Side-chain changes in a minibinder against an L,D-transpeptidase domain

A tyrosine on a strand of the target lay at the centre of the site, flanked by other nonpolar side chains and by loops rich in charged residues. The target was an L,D-transpeptidase catalytic domain-containing protein, and the binder was a helical miniprotein of 63 residues. All structures and outcomes described here were predicted by computation, not measured.

Target sequence: MPTLVFSNAYRTLAWPALGLKWSARSGPWGEGELPAGRYLIGRREIVPYSSRVPEGFRDGSGQGYFVPIYPTFPTHRGKDGRLGIHPDGNKPGTRGCIGIQREHAKDFYEHIVKTPINAHLTLEVR

Starting binder sequence: QSEEEREFIEERAEDFLEHMRMAYGNTNFTAAELVRRFREKFGPEFDAERLERVFQALLEEYQ

Computed backbone of the complex, before any changes:
């Protein structure tokens, strides 16, 4: 069972084991929505909640984060950029990453960084 | 298929290195360290010698 489940159709990122969900979207900019499939989560490669991220990855506080994800299947997505989970910026939508609704994006971050640094975390995109 | 597998490995290695650099803010990693961490995440079935050559080339590319 994956750690996280993202539904393009329902615009939700779910953490079933914790019974949590956040409003989130992928696309419509750039190459569009993330392709369906399984991804690994870059727990060790998280850019922590700070001002070090681009403005598009910040919530309303001027800070944000980036949680990398890696396709486990062949795809051209992510070739010219990075795929990940981050706060939805000041404009609705992303260029293909999963953007979590700004008002709740920090809550997701707080849960993900509580996982062990060496945890094997997975994401299913539907 | 070997060609598709090679391309997959190369693309994932490039992604992995970029994310490592973004998270840790430098490029001090050795190819051997990157291979170890890559295999910890993606699995031990990925050939260590091939991965090392890929990471070595990527590190030289960013010099």
């Amino acid at each position: 069972m994956p750690t996280l489940v993202f539904s393009n159709a329902y615009r939700t990122l779910a953490w079933p084991a914790l019974g949590l969900k956040w409003s989130a979207r992928s696309g419509p900019w750039g190459e569009g929505e993330l392709p369906a499939g399984r991804y690994l989560i870059g727990r060790r490669e998280i850019v922590p909640y700070s001002s070090r991220v681009p403005e598009g990855f910040r919530d309303g506080s001027g800070q944000g984060y980036f949680v990398p994800i890696y396709p486990t299947f062949p795809t051209h997505r992510g070739k010219d950029g990075r795929l990940g989970i981050h706060p939805d910026g000041n404009k609705p939508g992303t260029r293909g990453c999963i953007g979590i609704q700004r008002e709740h994006a920090k809550d997701f971050y707080e849960h993900i960084v509580k996982t062990p640094i060496n945890a094997h975390l997975t994401l299913e995109v539907r | 298929q070997s060609e598709e597998e090679r391309e997959f490995i190369e693309e994932r290695a490039e992604d992995f290195l970029e994310h490592m650099r973004m998270a840790y803010g430098n490029t001090n990693f050795t190819a051997a360290e990157l291979v170890r961490r890559f295999r910890e995440k993606f699995g031990p079935e990925f050939d260590a010698e091939r991965l090392e050559r890929v990471f070595q080339a990527l590190l030289e590319e960013y010099q």

The binder's first helix ran across this tyrosine, target Tyr70, and its second helix approached target Leu40 and Arg44. Each trial made one change to the running best, initially the starting design.

The first trial changed binder Glu18, a first-helix residue that only grazed target Arg82, to Asn. The predicted result was a large loss, with no reliable placement on the target. So faint an original contact did not explain the effect.

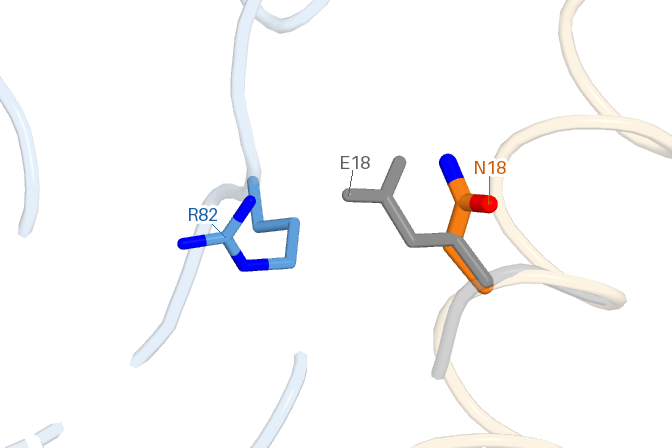
Binder Glu18 to Asn, overlaid on the earlier pose, with the old side chain gray, the new one orange and target Arg82 blue. Each close-up shows one of several predicted models, with close polar atoms joined by dashes; the description keeps to bonds found in a majority of the models.

Binder His19, which lay in the first helix against target Glu45, Phe66, Pro68 and Tyr70, was changed to Glu. This greatly weakened predicted binding and left the complex uncertain. A carboxylate may have been poorly suited to a partly nonpolar pocket beside target Glu45.

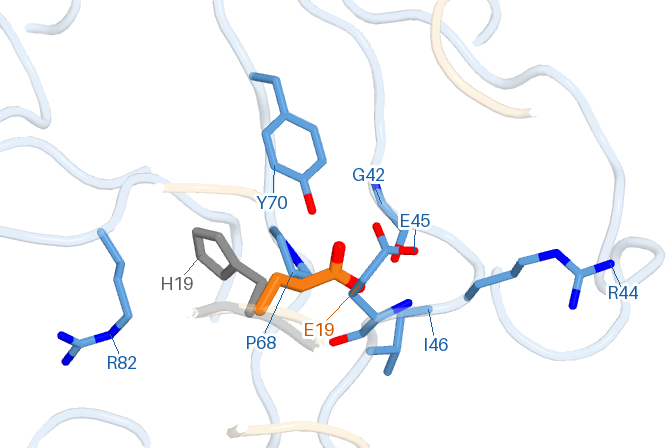
Binder His19 to Glu, overlaid among target Gly42, Arg44, Glu45, Ile46, Pro68, Tyr70 and Arg82.

Binder Glu18, at the fringe of target Arg82, was next changed to Lys. Following this change, the binder was predicted to bind much more weakly, and its position was unresolved. Since Asn and Lys both removed a negative charge, longer-range attraction to this basic loop may have mattered.

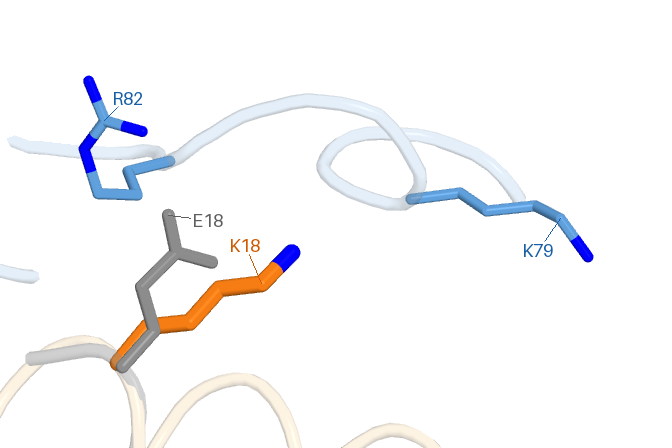
Binder Glu18 to Lys, overlaid near target Lys79 and Arg82.

Binder Glu11, in the first helix and in marginal contact with target Thr75, was changed to Arg. The computed outcome was a large loss, without a dependable complex. A long cationic side chain may have been unwelcome beside the loop carrying target Lys79.

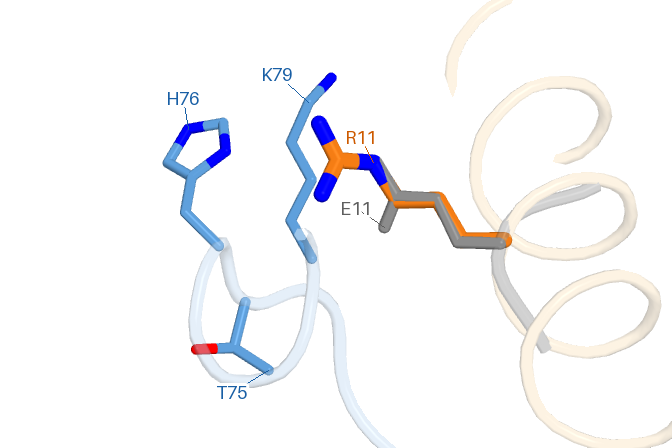
Binder Glu11 to Arg, overlaid near target Thr75, His76 and Lys79.

Binder Phe8, which rested on target Thr72 and Phe73 from early in the first helix, was changed to Lys. This sharply reduced predicted binding, and no clear arrangement emerged. A flexible, charged chain probably could not replace the ring's broad nonpolar surface.

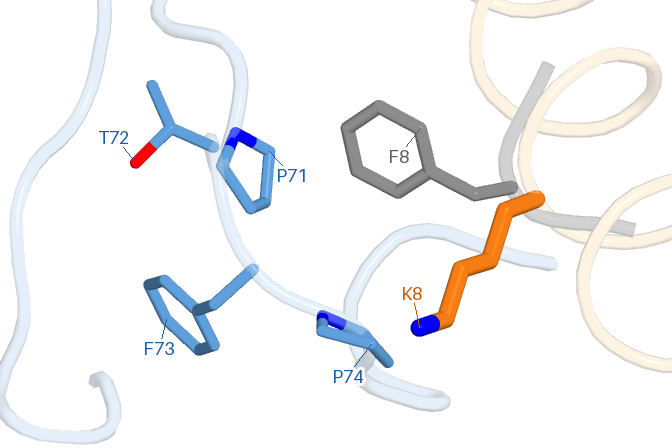
Binder Phe8 to Lys, overlaid against target Pro71, Thr72, Phe73 and Pro74.

Binder His19, in its pocket between target Glu45 and Tyr70, was changed to Lys. Afterward, modelled binding was far weaker and the binder could not be placed reliably. Offering target Glu45 a positive charge was apparently no substitute for the ring's fit.

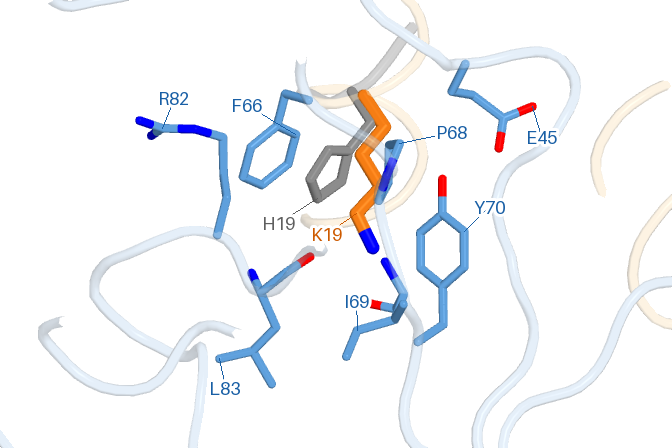
Binder His19 to Lys, overlaid among target Glu45, Phe66, Pro68, Ile69, Tyr70, Arg82 and Leu83.

Binder Met22, which touched target Val47 from late in the first helix, was changed to Tyr. The prediction was a large loss, with the interface left undefined. A rigid ring may have been too bulky where methionine could bend to fit.

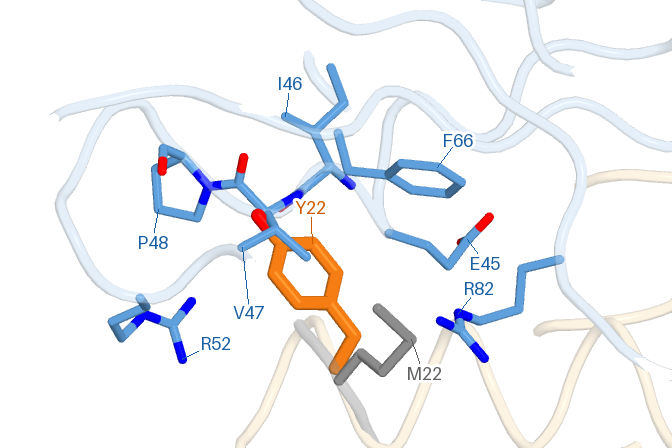
Binder Met22 to Tyr, overlaid among target Glu45, Ile46, Val47, Pro48, Arg52, Phe66 and Arg82.

Binder His19, whose neighbours included target Pro68 and Tyr70, was changed to Tyr. This severely weakened predicted binding and gave no trustworthy complex. Together with the Glu and Lys variants, it suggested that the pocket depended on histidine's compact shape and polar nitrogens, beyond charge or aromaticity alone.

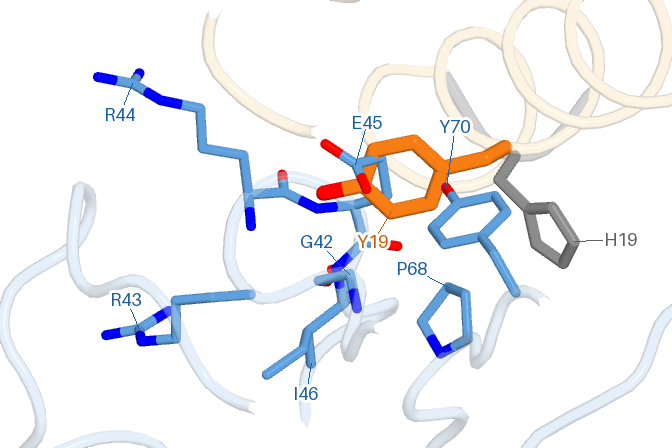
Binder His19 to Tyr, overlaid among target Gly42, Arg43, Arg44, Glu45, Ile46, Pro68 and Tyr70.

Binder Phe16, a first-helix residue in contact with target Glu45 and Tyr70, was changed to Tyr. With this change, the binder was expected to bind much more weakly, and its placement was doubtful. The added hydroxyl may have crowded the interface or been buried without a partner.

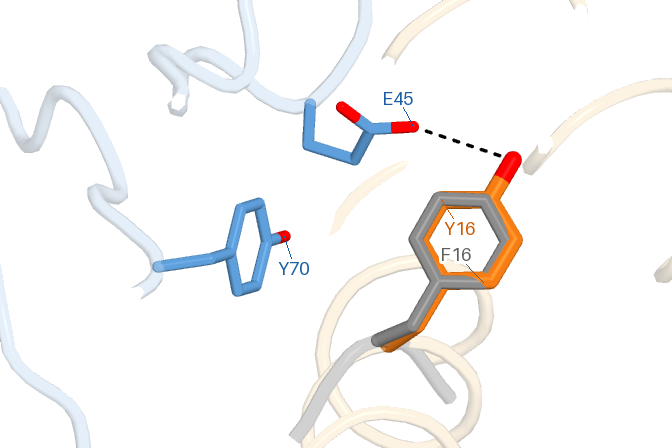
Binder Phe16 to Tyr, beside target Glu45 and Tyr70.

Binder Met22, the neighbour of target Val47, was changed to Glu. The computed result was a large loss, with no settled binding mode. A charged group was probably a poor match for the valine's hydrocarbon surface.

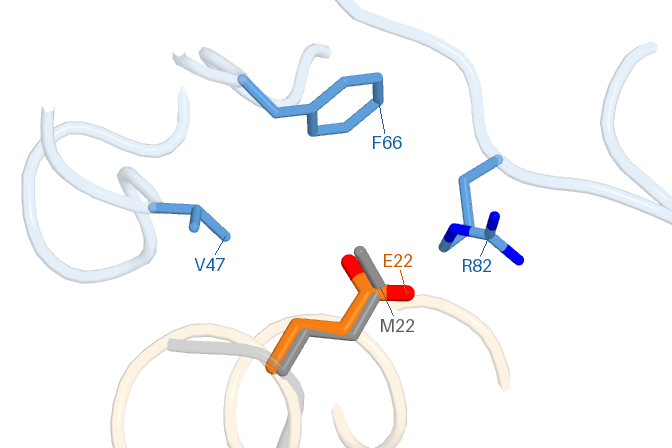
Binder Met22 to Glu, overlaid near target Val47, Phe66 and Arg82.

Binder Phe8, lying against target Thr72 and Phe73, was changed to His. This greatly lowered predicted affinity and left the binder's position uncertain, so the starting design remained the running best. As with Lys, the likely cost was lost hydrophobic surface, even though a ring was retained.

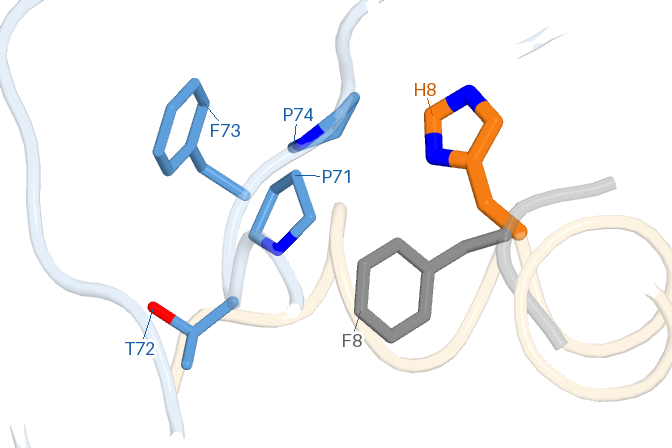
Binder Phe8 to His, overlaid against target Pro71, Thr72, Phe73 and Pro74.

Binder Phe16, which met target Glu45 and Tyr70, was changed to Ile. Following this change, the binder was predicted to bind more strongly and became the running best. Ile16 touched only target Tyr70. Elsewhere, binder Glu4 and Glu11 gained contact with target Pro74 and binder Glu7 formed a hydrogen bond to target His76, while binder Lys41 lost its hydrogen bond to the backbone of target Ile41. The smaller side chain may have let the first helix settle closer to the target loop.

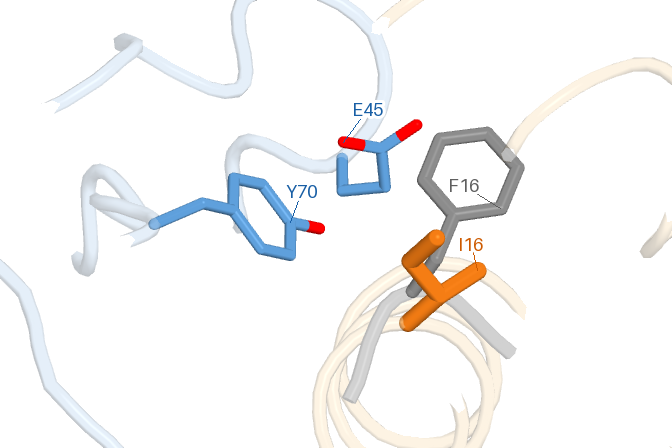
Binder Phe16 to Ile, beside target Glu45 and Tyr70.

In the Ile16 design, binder Lys41 was changed to Leu. This second-helix lysine had formed a salt bridge with target Glu45 and leaned on target Tyr70. The predicted outcome was a gain, and the change was carried forward. Leu41 lay against target Leu40 and Tyr70, suggesting that covering this nonpolar patch was worth more than the salt bridge. Binder Arg37 and Glu40 also came against target Arg44, while binder His19 picked up contact with target Phe66 and lost a hydrogen bond to target Tyr70.

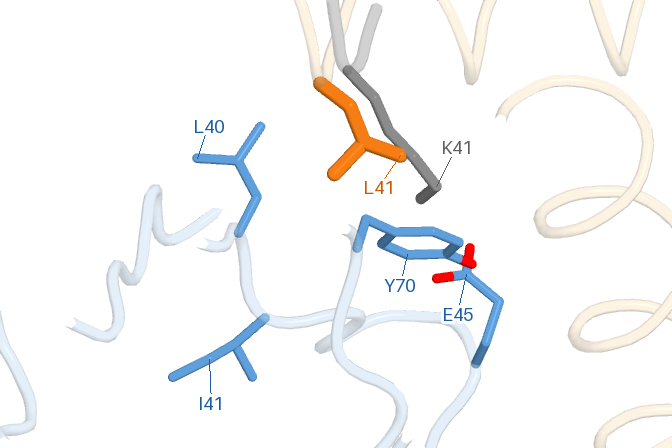
Binder Lys41 to Leu, with target Leu40, Ile41, Glu45 and Tyr70.

Binder Leu41, seated on target Leu40 and Tyr70, was then changed to Asp. This weakened modelled binding greatly and yielded no reliable complex, so Leu was retained. The order of Leu, then Lys, then Asp fitted a need for hydrocarbon here, which the stem of lysine partly supplied and aspartate largely lacked.

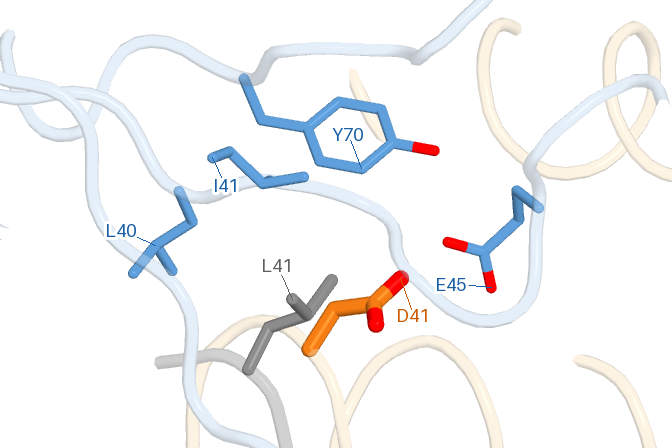
Binder Leu41 to Asp, with target Leu40, Ile41, Glu45 and Tyr70.

Binder Asp15, which touched target Tyr70 from the first helix, was changed to His. The variant was predicted to bind more weakly and was set aside. His15 kept that contact and reached target Gly81, and hydrogen bonds appeared from binder Arg12 to the target Pro71 backbone and from binder His19 to target Tyr70. However, binder Glu7 and Glu11 lost hydrogen bonds to target His76 and the target Thr75 backbone, respectively, and binder Phe8 parted from target Pro74. The larger residue may have tilted the helix away from that loop.

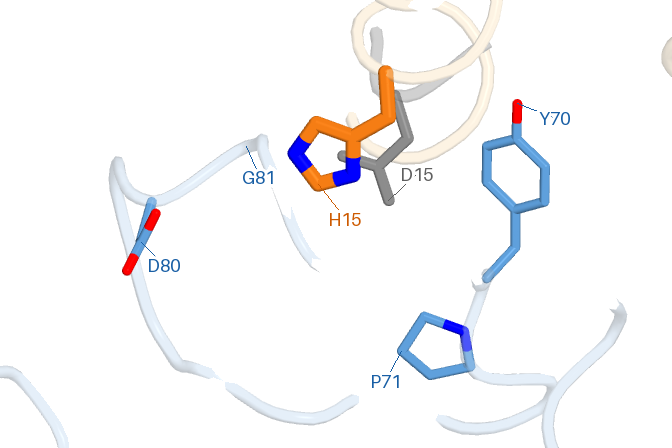
Binder Asp15 to His, with target Tyr70, Pro71, Asp80 and Gly81.

Binder Arg37, in the second helix, was changed to Glu. The arginine had lain against target Arg44, despite their like charges, and formed a salt bridge with target Glu45. The computed outcome was a large loss, with no dependable placement. Reversing the charge probably turned attraction to target Glu45 into repulsion, outweighing any benefit near target Arg44.

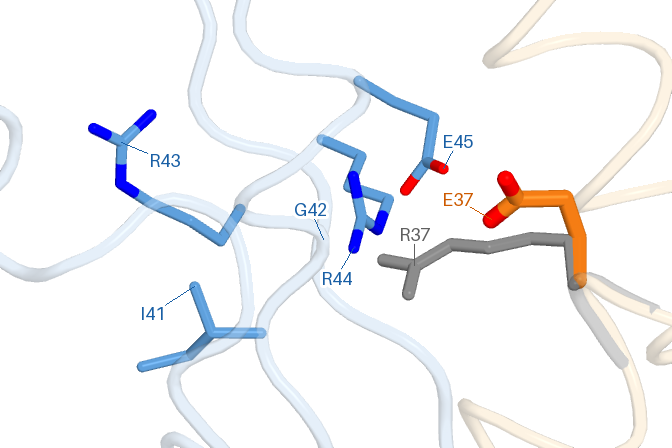
Binder Arg37 to Glu, overlaid near target Ile41, Gly42, Arg43, Arg44 and Glu45.

Binder Glu14, a first-helix residue resting against target Lys79, was changed to Arg. This strengthened predicted binding, and Arg14 joined Ile16 and Leu41 in the running best. The arginine still touched target Lys79, now bringing like charges together, so the contacts did not account for the gain.

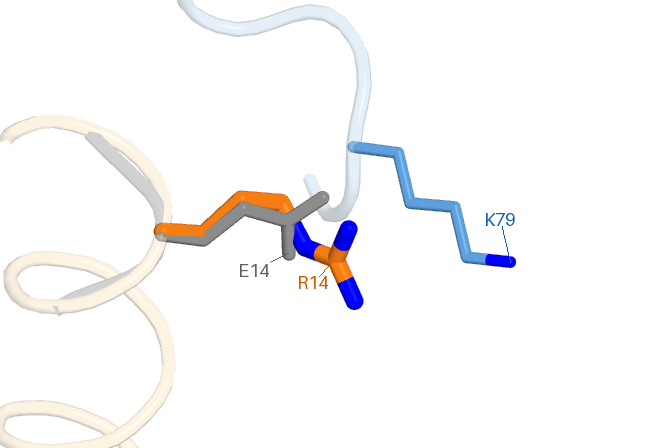
Binder Glu14 to Arg, beside target Lys79.

Binder Ile16, in contact with target Tyr70, was changed to Leu. Following this change, the binder was predicted to bind about as strongly as before, and Ile was kept. Leu16 touched target Glu45 as well as Tyr70. The position appeared to prefer a medium aliphatic side chain to an aromatic one, with little regard for where it branched.

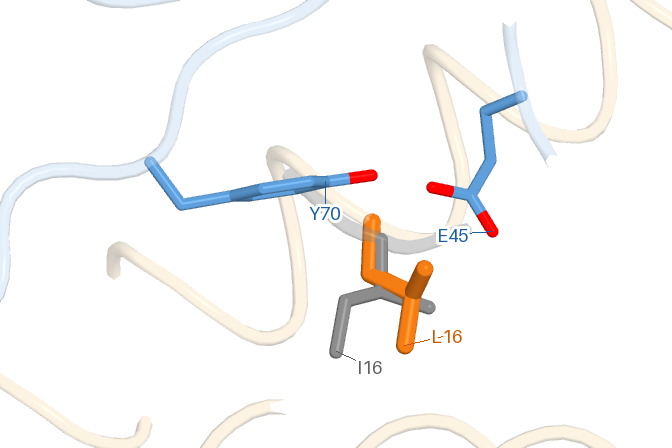
Binder Ile16 to Leu, beside target Glu45 and Tyr70.

Binder Arg37, which lay along target Arg44 and paired with target Glu45, was changed to Asp. The predicted result was a large loss. Asp37 kept neither interaction and placed its negative charge near target Glu45, although binder His19 regained a hydrogen bond to target Tyr70. Both acidic variants thus pointed to Glu45 as the target charge that mattered more here.

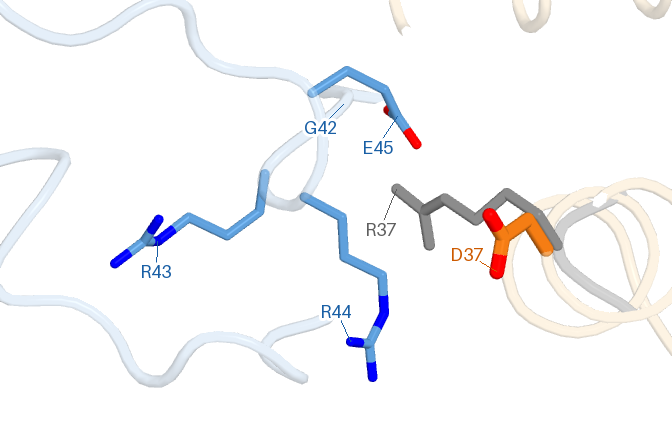
Binder Arg37 to Asp, with target Gly42, Arg43, Arg44 and Glu45.

The best design overall combined Glu14 to Arg, Phe16 to Ile and Lys41 to Leu. It ranked far above the starting design in predicted binding, and its interface was modelled with confidence.

Final binder sequence: QSEEEREFIEERARDILEHMRMAYGNTNFTAAELVRRFRELFGPEFDAERLERVFQALLEEYQ

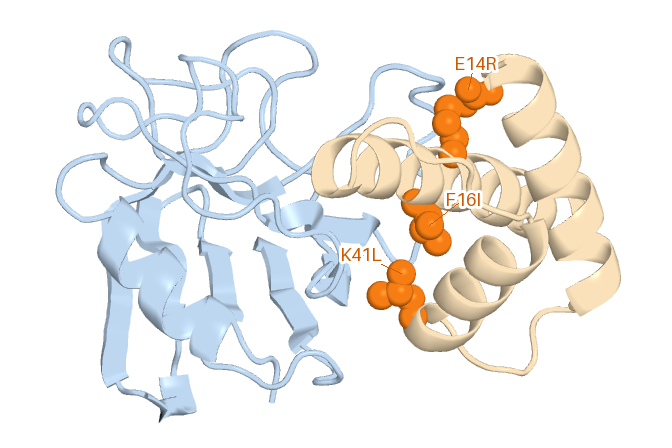
The whole final complex, with the target pale blue, the binder pale orange and the side chains that differ from the start as orange spheres.

Overall, the predictions favored a binder that covered target Tyr70 and Leu40 with nonpolar side chains: Ile or Leu at binder position 16 and Leu at 41, alongside the unvaried Phe42. They favored His at binder position 19 for the pocket lined by target Glu45, Phe66, Pro68 and Tyr70. Toward the ends of the first helix, they preferred Phe at 8 against the target loop from Thr72 to Pro74, and Met at 22 against target Val47.

Around this core, the predictions favored binder Arg37 paired with target Glu45, binder Glu11 hydrogen-bonded to target Thr75 and the His76 backbone, binder Asp15 beside target Tyr70, and binder Glu18 near target Arg82. Arg was also preferred at binder position 14, for no evident reason. The binder choices they disfavored were aromatic rings at 16, acids at 37 or 41, polar residues at 8, Tyr or Glu at 22, His at 15, replacement of His19, and removal of the acid at 11 or 18.